# Side-chain substitutions in a minibinder against a BrnT family toxin

The target is a BrnT family toxin from Burkholderiaceae, or possibly one domain of it.

Target sequence: MPISYNVLKSETNIRERGLSFEAVRDLDMTTALVVEDIRKLYEERRFQVLGLIEGRLHMLVFTPRGAKMHVISLRKANSREINRYEQANQRS

The site combines a strand running from L33 to E36, the neighbouring residues M29 to A32, and the N-terminal M1 and P2. To one side lie the hydrophobic F47, F62, P64 and M69, with a loop at G66 and A67. To the other lie the C-terminal helix and tail, R84 to S92.

The binder is a helical miniprotein of 65 residues that faces this site with its first two helices.

Starting sequence: QIDEEEPSPEDREEAYQIAQIKAERAEETGNPERKQSVRFLIEFVKSAIKNPDEEFLERLERLLQ

Structure prediction before any mutation:
Amino acid sequence: MPISYNVLKSETNIRERGLSFEAVRDLDMTTALVVEDIRKLYEERRFQVLGLIEGRLHMLVFTPRGAKMHVISLRKANSREINRYEQANQRS
Amino acid sequence: QIDEEEPSPEDREEAYQIAQIKAERAEETGNPERKQSVRFLIEFVKSAIKNPDEEFLERLERLLQ
């Protein structure tokens, strides 16, 4: 799926977290857990995605812009998010 | 430049394949959070389509059944 992002925010993310927003292109959407972020009031919709990049679970936040995912943030998942992701893989 | 904002036929088919795999995974697990994830992806794809494509929209909707 195509992406866009603010270049300066991606550069900041590289500096602070070692993660370029370009890495979102490698996120496996087929196994990802996609949710709408309804806990924050925004002027535009934001989606949270827990997905694997090179075998490591990450949290992606994006907003739709046309057919593109406009990347807002990308970081490694914390332990609660990893547990949520693994529980979603189990049979109910 | 509408073409840059409208998903290409290739982008639409890729999105459908992703949604199909996700829907299959949600059905196999019975997990409600996985089912909701399929719904969110379909909503995202539908919102990106500006010109009506009834066949494609019906294909997407069938994944929720």

All structures and outcomes here are computed predictions, and none has been tested experimentally. Each variant carries one substitution in the binder and is ranked against the parent, meaning the best design up to that point.

## L41->F

Does L41->F help or hurt? It helps predicted binding. In the binder's second helix, L41 rests against the target's M1. Phenylalanine keeps that contact and also reaches the target's M29, although binder A48 loses its contact with target A67. The larger ring probably fills the space by these flexible methionines more completely. This variant becomes the parent.

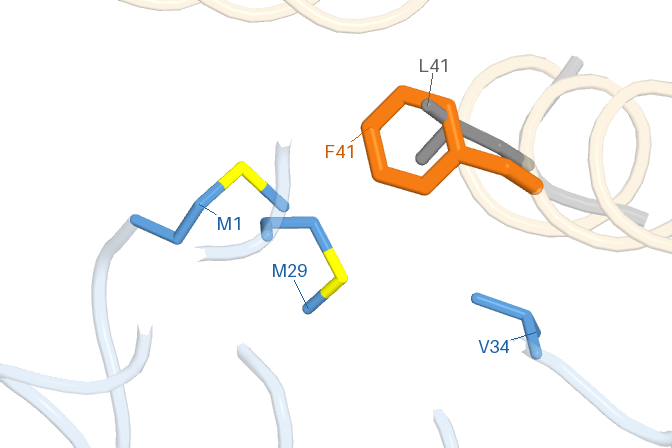
L41->F beside target M1, M29 and V34, with the old side chain in gray, the new one in orange and target residues in blue. Throughout, dashed lines are the polar contacts of just the one model drawn; only those that persist from model to model count as bonds in the text.

## E43->Q

Does E43->Q affect how the binder binds? It doesn't appear to in the prediction. E43, in the second helix, sits near the target's E36, which is also negative. Glutamine removes that pairing of like charges and hydrogen bonds to the target's R45. It also gives up a charge that could attract R45, so the effects may cancel. The parent keeps E43.

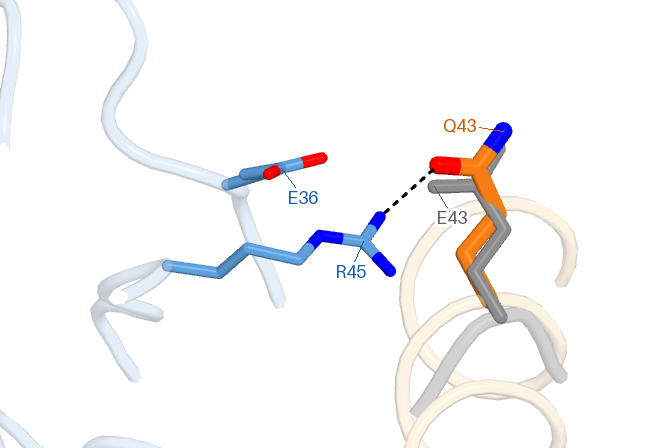
E43->Q with target residues E36 and R45.

## S37->N

What does S37->N mean for binding? Predicted binding is greatly reduced. S37, in the second helix, lies against the target's L33 and V34 and hydrogen bonds to the V34 backbone. Asparagine adds a bond to the target's A32 backbone but loses the packing against V34, and binder K22 no longer rests on target T30. A likely reading is that the helix runs too close to the strand to take a larger side chain comfortably. S37 stays.

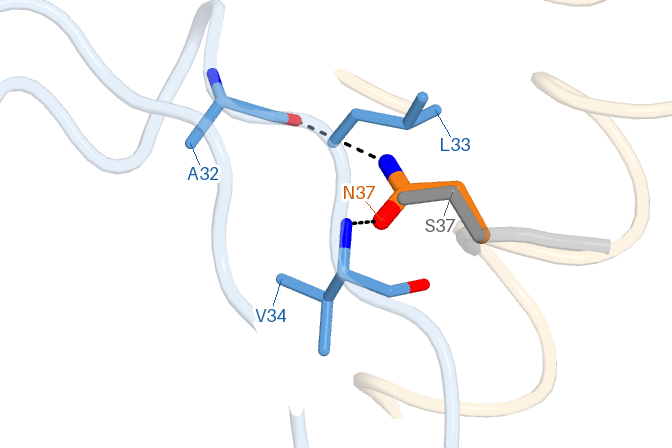
S37->N with target residues A32, L33 and V34.

## I18->V

Is I18->V likely to make the binder stickier? No, predicted binding is about the same. I18, in the first helix, touches the target's M1, M29 and T30. The shorter valine gives up M1, while binder D11 picks up target P2. The remaining packing seems sufficient, but with nothing gained, the parent keeps I18.

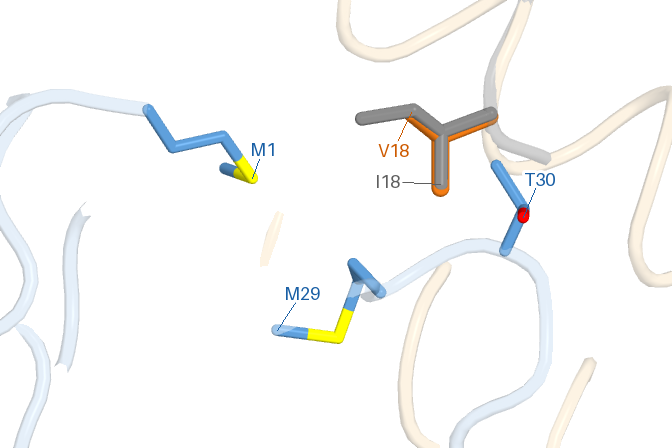
I18->V with target residues M1, M29 and T30.

## E58->A

Would you expect E58->A to help the binder engage the target? No, modelled engagement seems unaffected. This position is in the third helix, and neither glutamate nor alanine makes a lasting contact with the target, which probably explains the indifference. The substitution is not carried forward.

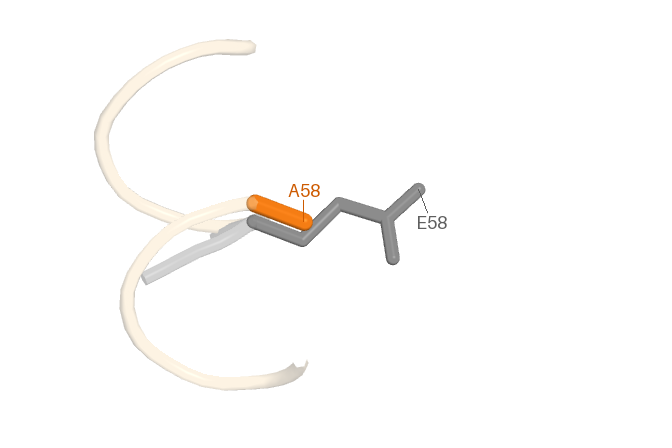
E58->A, with no target residue near enough to be drawn.

## F41->I

Can the F41->I variant out-bind the parent? No, it is predicted to fall far short. Isoleucine touches the target's V34 in place of M1 and M29. Binder I18 also loses target M1, and binder N31 loses its hydrogen bond to the target's Q87 backbone, though binder A48 regains target A67.

Leucine, phenylalanine and isoleucine are all hydrophobic, so shape appears to decide the matter. Isoleucine branches close to the backbone and is the only one of them that misses both methionines. F41 stays.

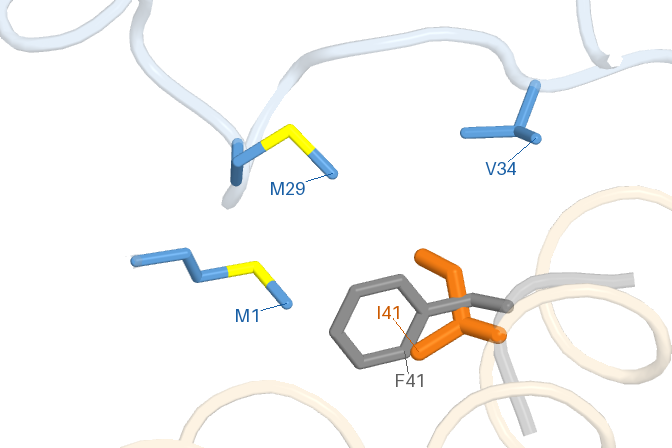
F41->I with target residues M1, M29 and V34.

## F40->A

Does F40->A help or hurt? It helps, according to the prediction. F40, in the second helix, lies across the target's V34, V35 and E36. Alanine still touches both valines but no longer reaches E36. Meanwhile binder R25 meets target T31, and binder S37 gains a hydrogen bond to the target's A32 backbone. In this parent, removing the ring may let the binder settle more favorably along the strand. The variant, carrying A40 and F41, becomes the parent.

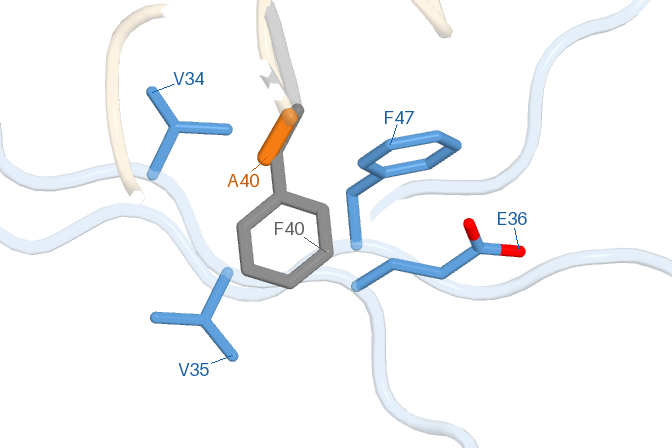
F40->A with target residues V34, V35, E36 and F47.

## A48->I

Does A48->I affect binding? It seems to: predicted binding improves. Late in the second helix, A48 only grazes the target's G66 and A67, whereas isoleucine sits against A67. Binder D11 gains target P2 and binder E14 bonds to the target's M1 backbone, while binder E5 loses its backbone hydrogen bond with A67. The larger hydrophobic side chain plausibly closes a gap to the loop. I48 joins A40 and F41 in the parent.

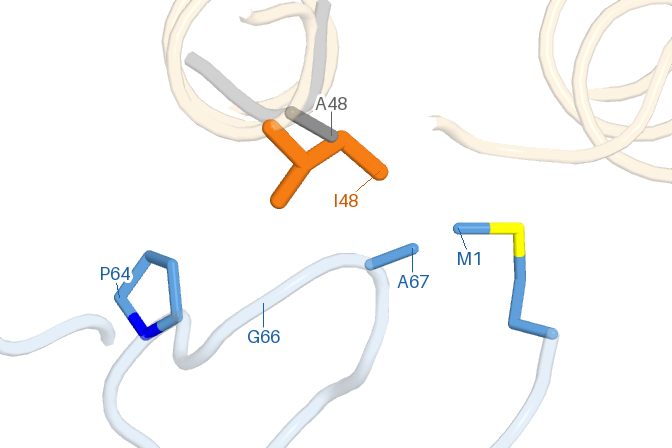
A48->I with target residues M1, P64, G66 and A67.

## A40->F

What is the consequence of putting the ring back with A40->F? Predicted binding is essentially unaltered. The contact with target E36 returns, while binder R25 loses target T31 and binder S37 loses its bond to target A32. This time, binder T29 and S47 gain contacts with target R91 and P64 respectively, which may compensate. Alanine's earlier advantage thus seems to depend on the surrounding sequence, which now includes I48. The parent keeps A40.

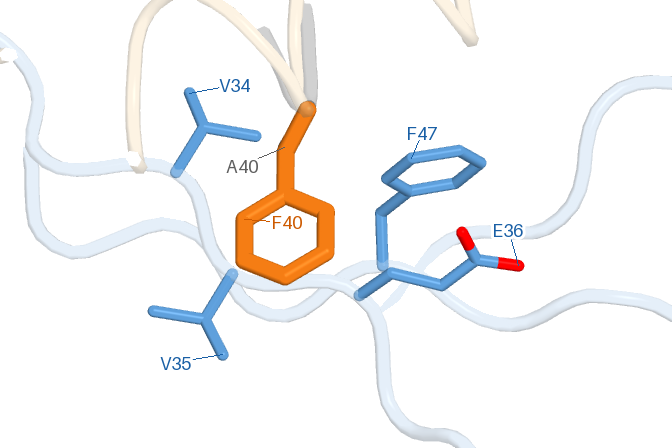
A40->F with target residues V34, V35, E36 and F47.

## I21->L

Is I21->L likely to make the binder stickier? No, computed binding hardly changes. From the first helix, both isomers lean on the target's T30, and no other contact shifts. This spot apparently accepts either branching pattern. I21 stays.

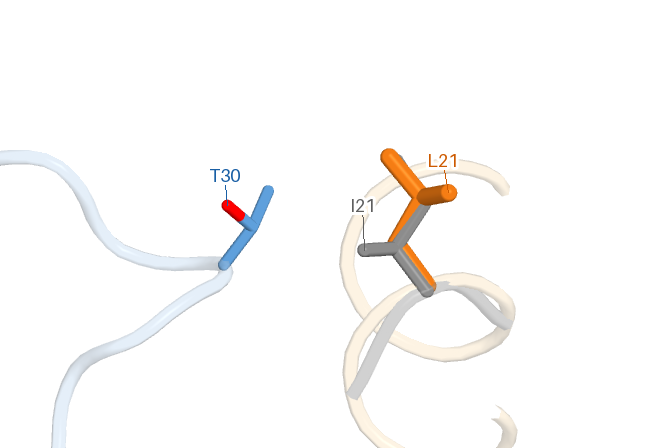
I21->L with target residue T30.

## R34->N

Would you expect R34->N to help engagement? No, it is predicted to hinder it. From the second helix, R34 hydrogen bonds to the target's N89 and to the backbone at T31 and A32, while lying against target L33 and A88. Asparagine replaces all this with a bond to the A88 backbone.

Binder G30 also loses its bond to target S92. A new salt bridge from binder E28 to target R91 and a contact from binder E33 to A88 do not make up the difference. Arginine's length and hydrogen bond donors probably let it span parts of the site that asparagine cannot. R34 stays.

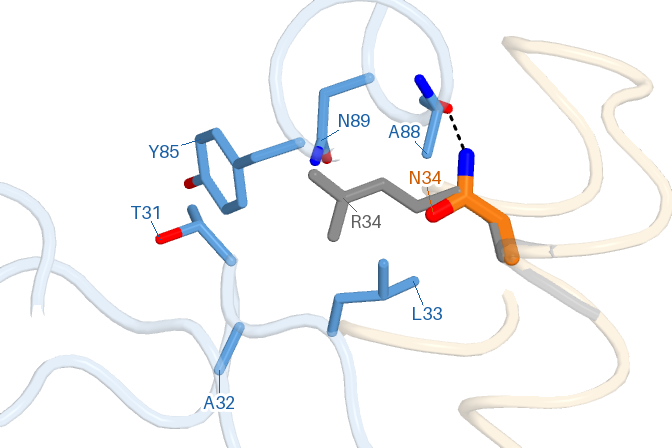
R34->N with target residues T31, A32, L33, Y85, A88 and N89.

## R25->V

Can the R25->V variant out-bind the parent? No, the prediction is a tie. R25, in the first helix, rests on the target's T31, whereas valine has no consistent partner. Elsewhere, binder S47 gains target P64. The T31 contact appears to be minor or easily replaced. The parent keeps R25.

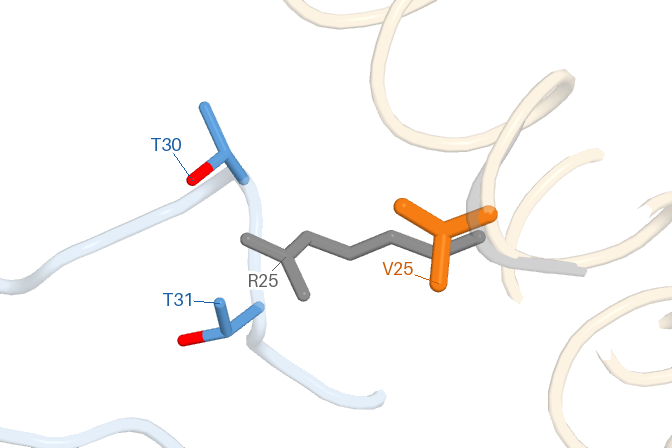
R25->V with target residues T30 and T31.

## E43->M

Does E43->M help or hurt? Neither, as modelled. In the current parent, E43 forms a salt bridge with the target's R45, while methionine only brushes target R45 and F47. Together with the glutamine variant, this suggests that the charge contributes little overall, perhaps because water competes for these groups. E43 stays.

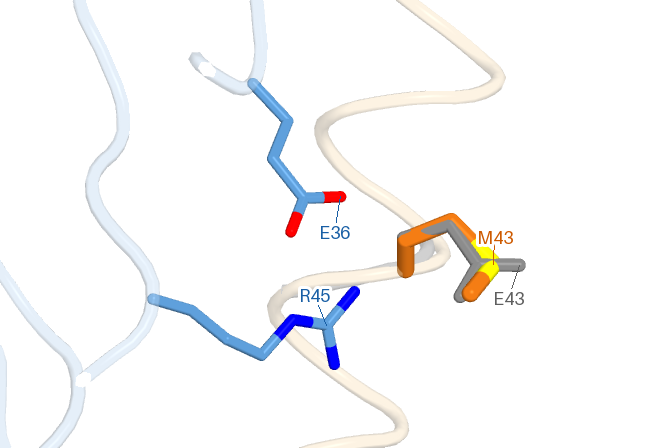
E43->M with target residues E36 and R45.

## D11->M

Does D11->M affect predicted binding? It doesn't appear to. D11, in the first helix, touches the target's P2, and methionine extends to target A67 as well. Binder T29 gains target R91, and binder N31 and E33 gain contacts with target A88. However, binder R25 loses target T31, and binder S37 loses its bond to target A32. The exchange looks roughly even, and the parent keeps D11.

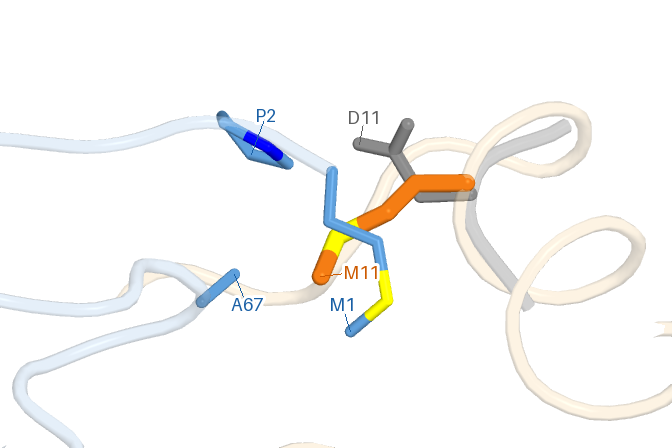
D11->M with target residues M1, P2 and A67.

## K22->R

What does K22->R do to binding? It reduces predicted binding. From the first helix, both side chains hydrogen bond to the target's backbone at M29 and A32 and lie against its T30, so the local contacts don't explain the result.

Elsewhere, binder E14 and S37 lose their bonds to target M1 and A32 respectively, and binder R25 leaves target T31, while binder S47 gains target P64. Arginine's bulkier tip may shift the binder, though some of the same losses also occur in variants that tie. K22 stays.

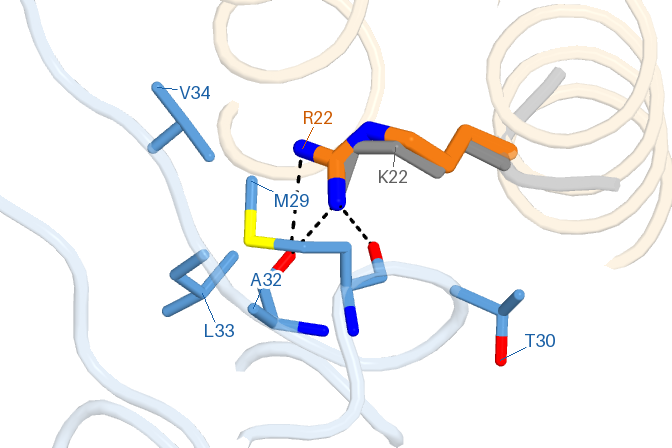
K22->R with target residues M29, T30, A32, L33 and V34.

## I48->Y

Is I48->Y likely to make the binder stickier? No, predicted binding stays level. Tyrosine keeps the contact with target A67 and adds target M1. Binder N31 gains a bond to the target's A88 backbone, while the links from binder R25 to target T31 and binder S37 to target A32 disappear. Reaching A67 may be what counts, and isoleucine already does so. The parent keeps I48.

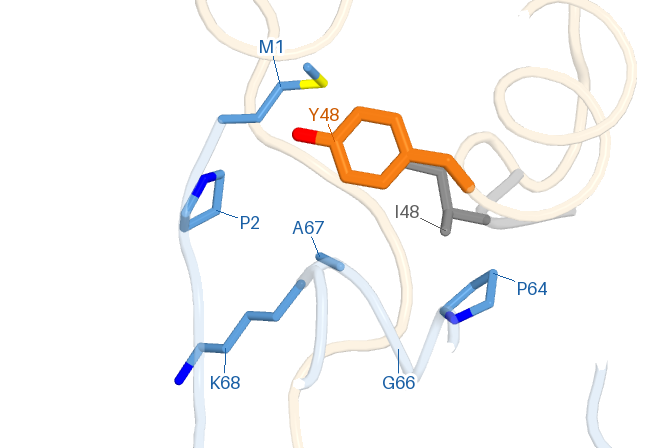
I48->Y with target residues M1, P2, P64, G66, A67 and K68.

## P32->A

Would you expect P32->A to help the binder engage? No, computed engagement seems unaffected. At the start of the second helix, proline and alanine both only skim the target's S92. Neither side chain seems to contribute much to the interface, and P32 stays.

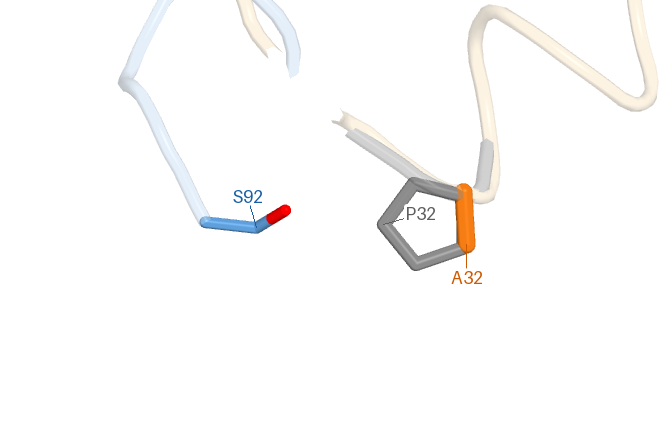
P32->A with target residue S92.

## E5->Q

Can the E5->Q variant out-bind the parent? No, they are predicted to tie. E5 lies in the binder's N-terminal loop, in marginal contact with the target's G66 and A67, and glutamine sits much the same way. Neither of those target residues is charged, which may be why removing the charge matters so little. E5 stays.

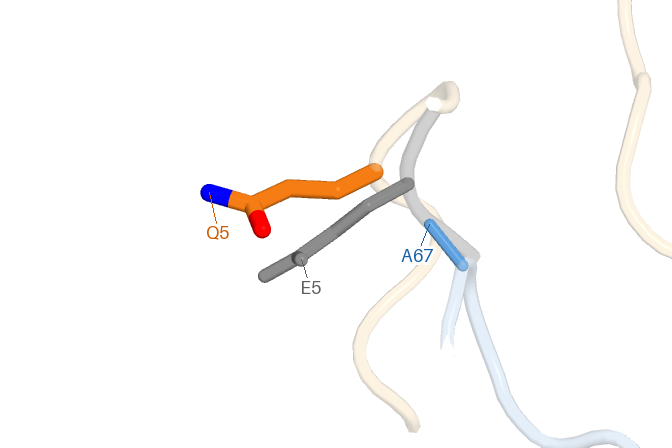
E5->Q with target residue A67.

## R25->N

Does R25->N help or hurt? Neither, in the prediction. Arginine's contact with the target's T31 gives way to a glancing approach to target T30 and T31. As with valine, shortening this side chain has no clear cost, which suggests a peripheral role. The parent keeps R25.

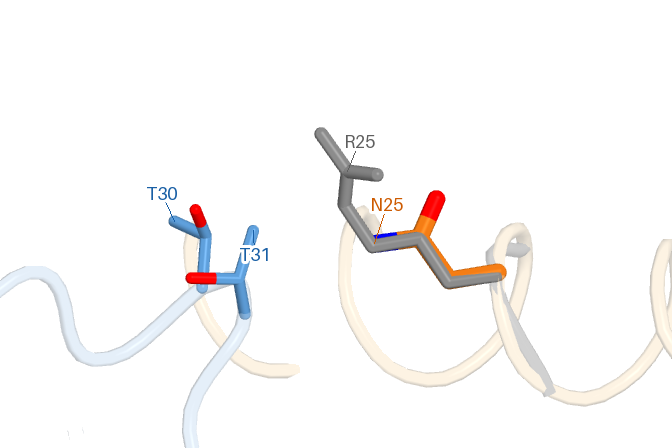
R25->N with target residues T30 and T31.

## The design with L41->F, F40->A and A48->I

The best design of the series combines L41->F, F40->A and A48->I. It ranks far above the starting design in predicted binding, and its interface is modelled with confidence.

Final sequence: QIDEEEPSPEDREEAYQIAQIKAERAEETGNPERKQSVRAFIEFVKSIIKNPDEEFLERLERLLQ

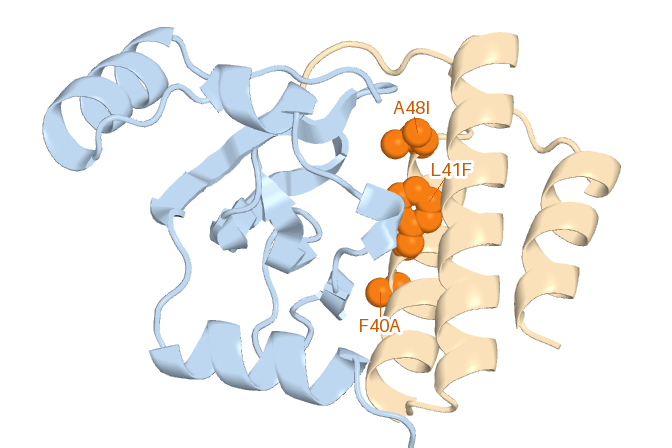
The whole final complex, with the target in pale blue, the binder in pale orange and the side chains that differ from the start as orange spheres.

## What this target wants from a binder

The predictions favor hydrophobic side chains of a particular reach along the binder's second helix. At position 41, phenylalanine near the target's M29 does better than leucine and far better than isoleucine. Position 48 favors a residue large enough to meet the target's A67, with isoleucine and tyrosine about equal. Alanine is enough at position 40, although its advantage over phenylalanine disappears once I48 is present.

They also favor closely fitted polar side chains that bond to the target's backbone between M29 and V34: a small serine at binder position 37, a long arginine at 34 and a lysine at 22. The replacements to avoid are asparagine at 37 and isoleucine at 41 above all, followed by asparagine at 34 and arginine at 22.

In the final model, binder F44 lies against the target's M1, F47, F62, P64 and M69, and binder E33 forms a salt bridge with target R84, but no variant tests either position. The substitutions tried at binder positions 5, 11, 18, 21, 25, 32, 43 and 58 leave predicted binding about the same, so these look like the places with the most freedom.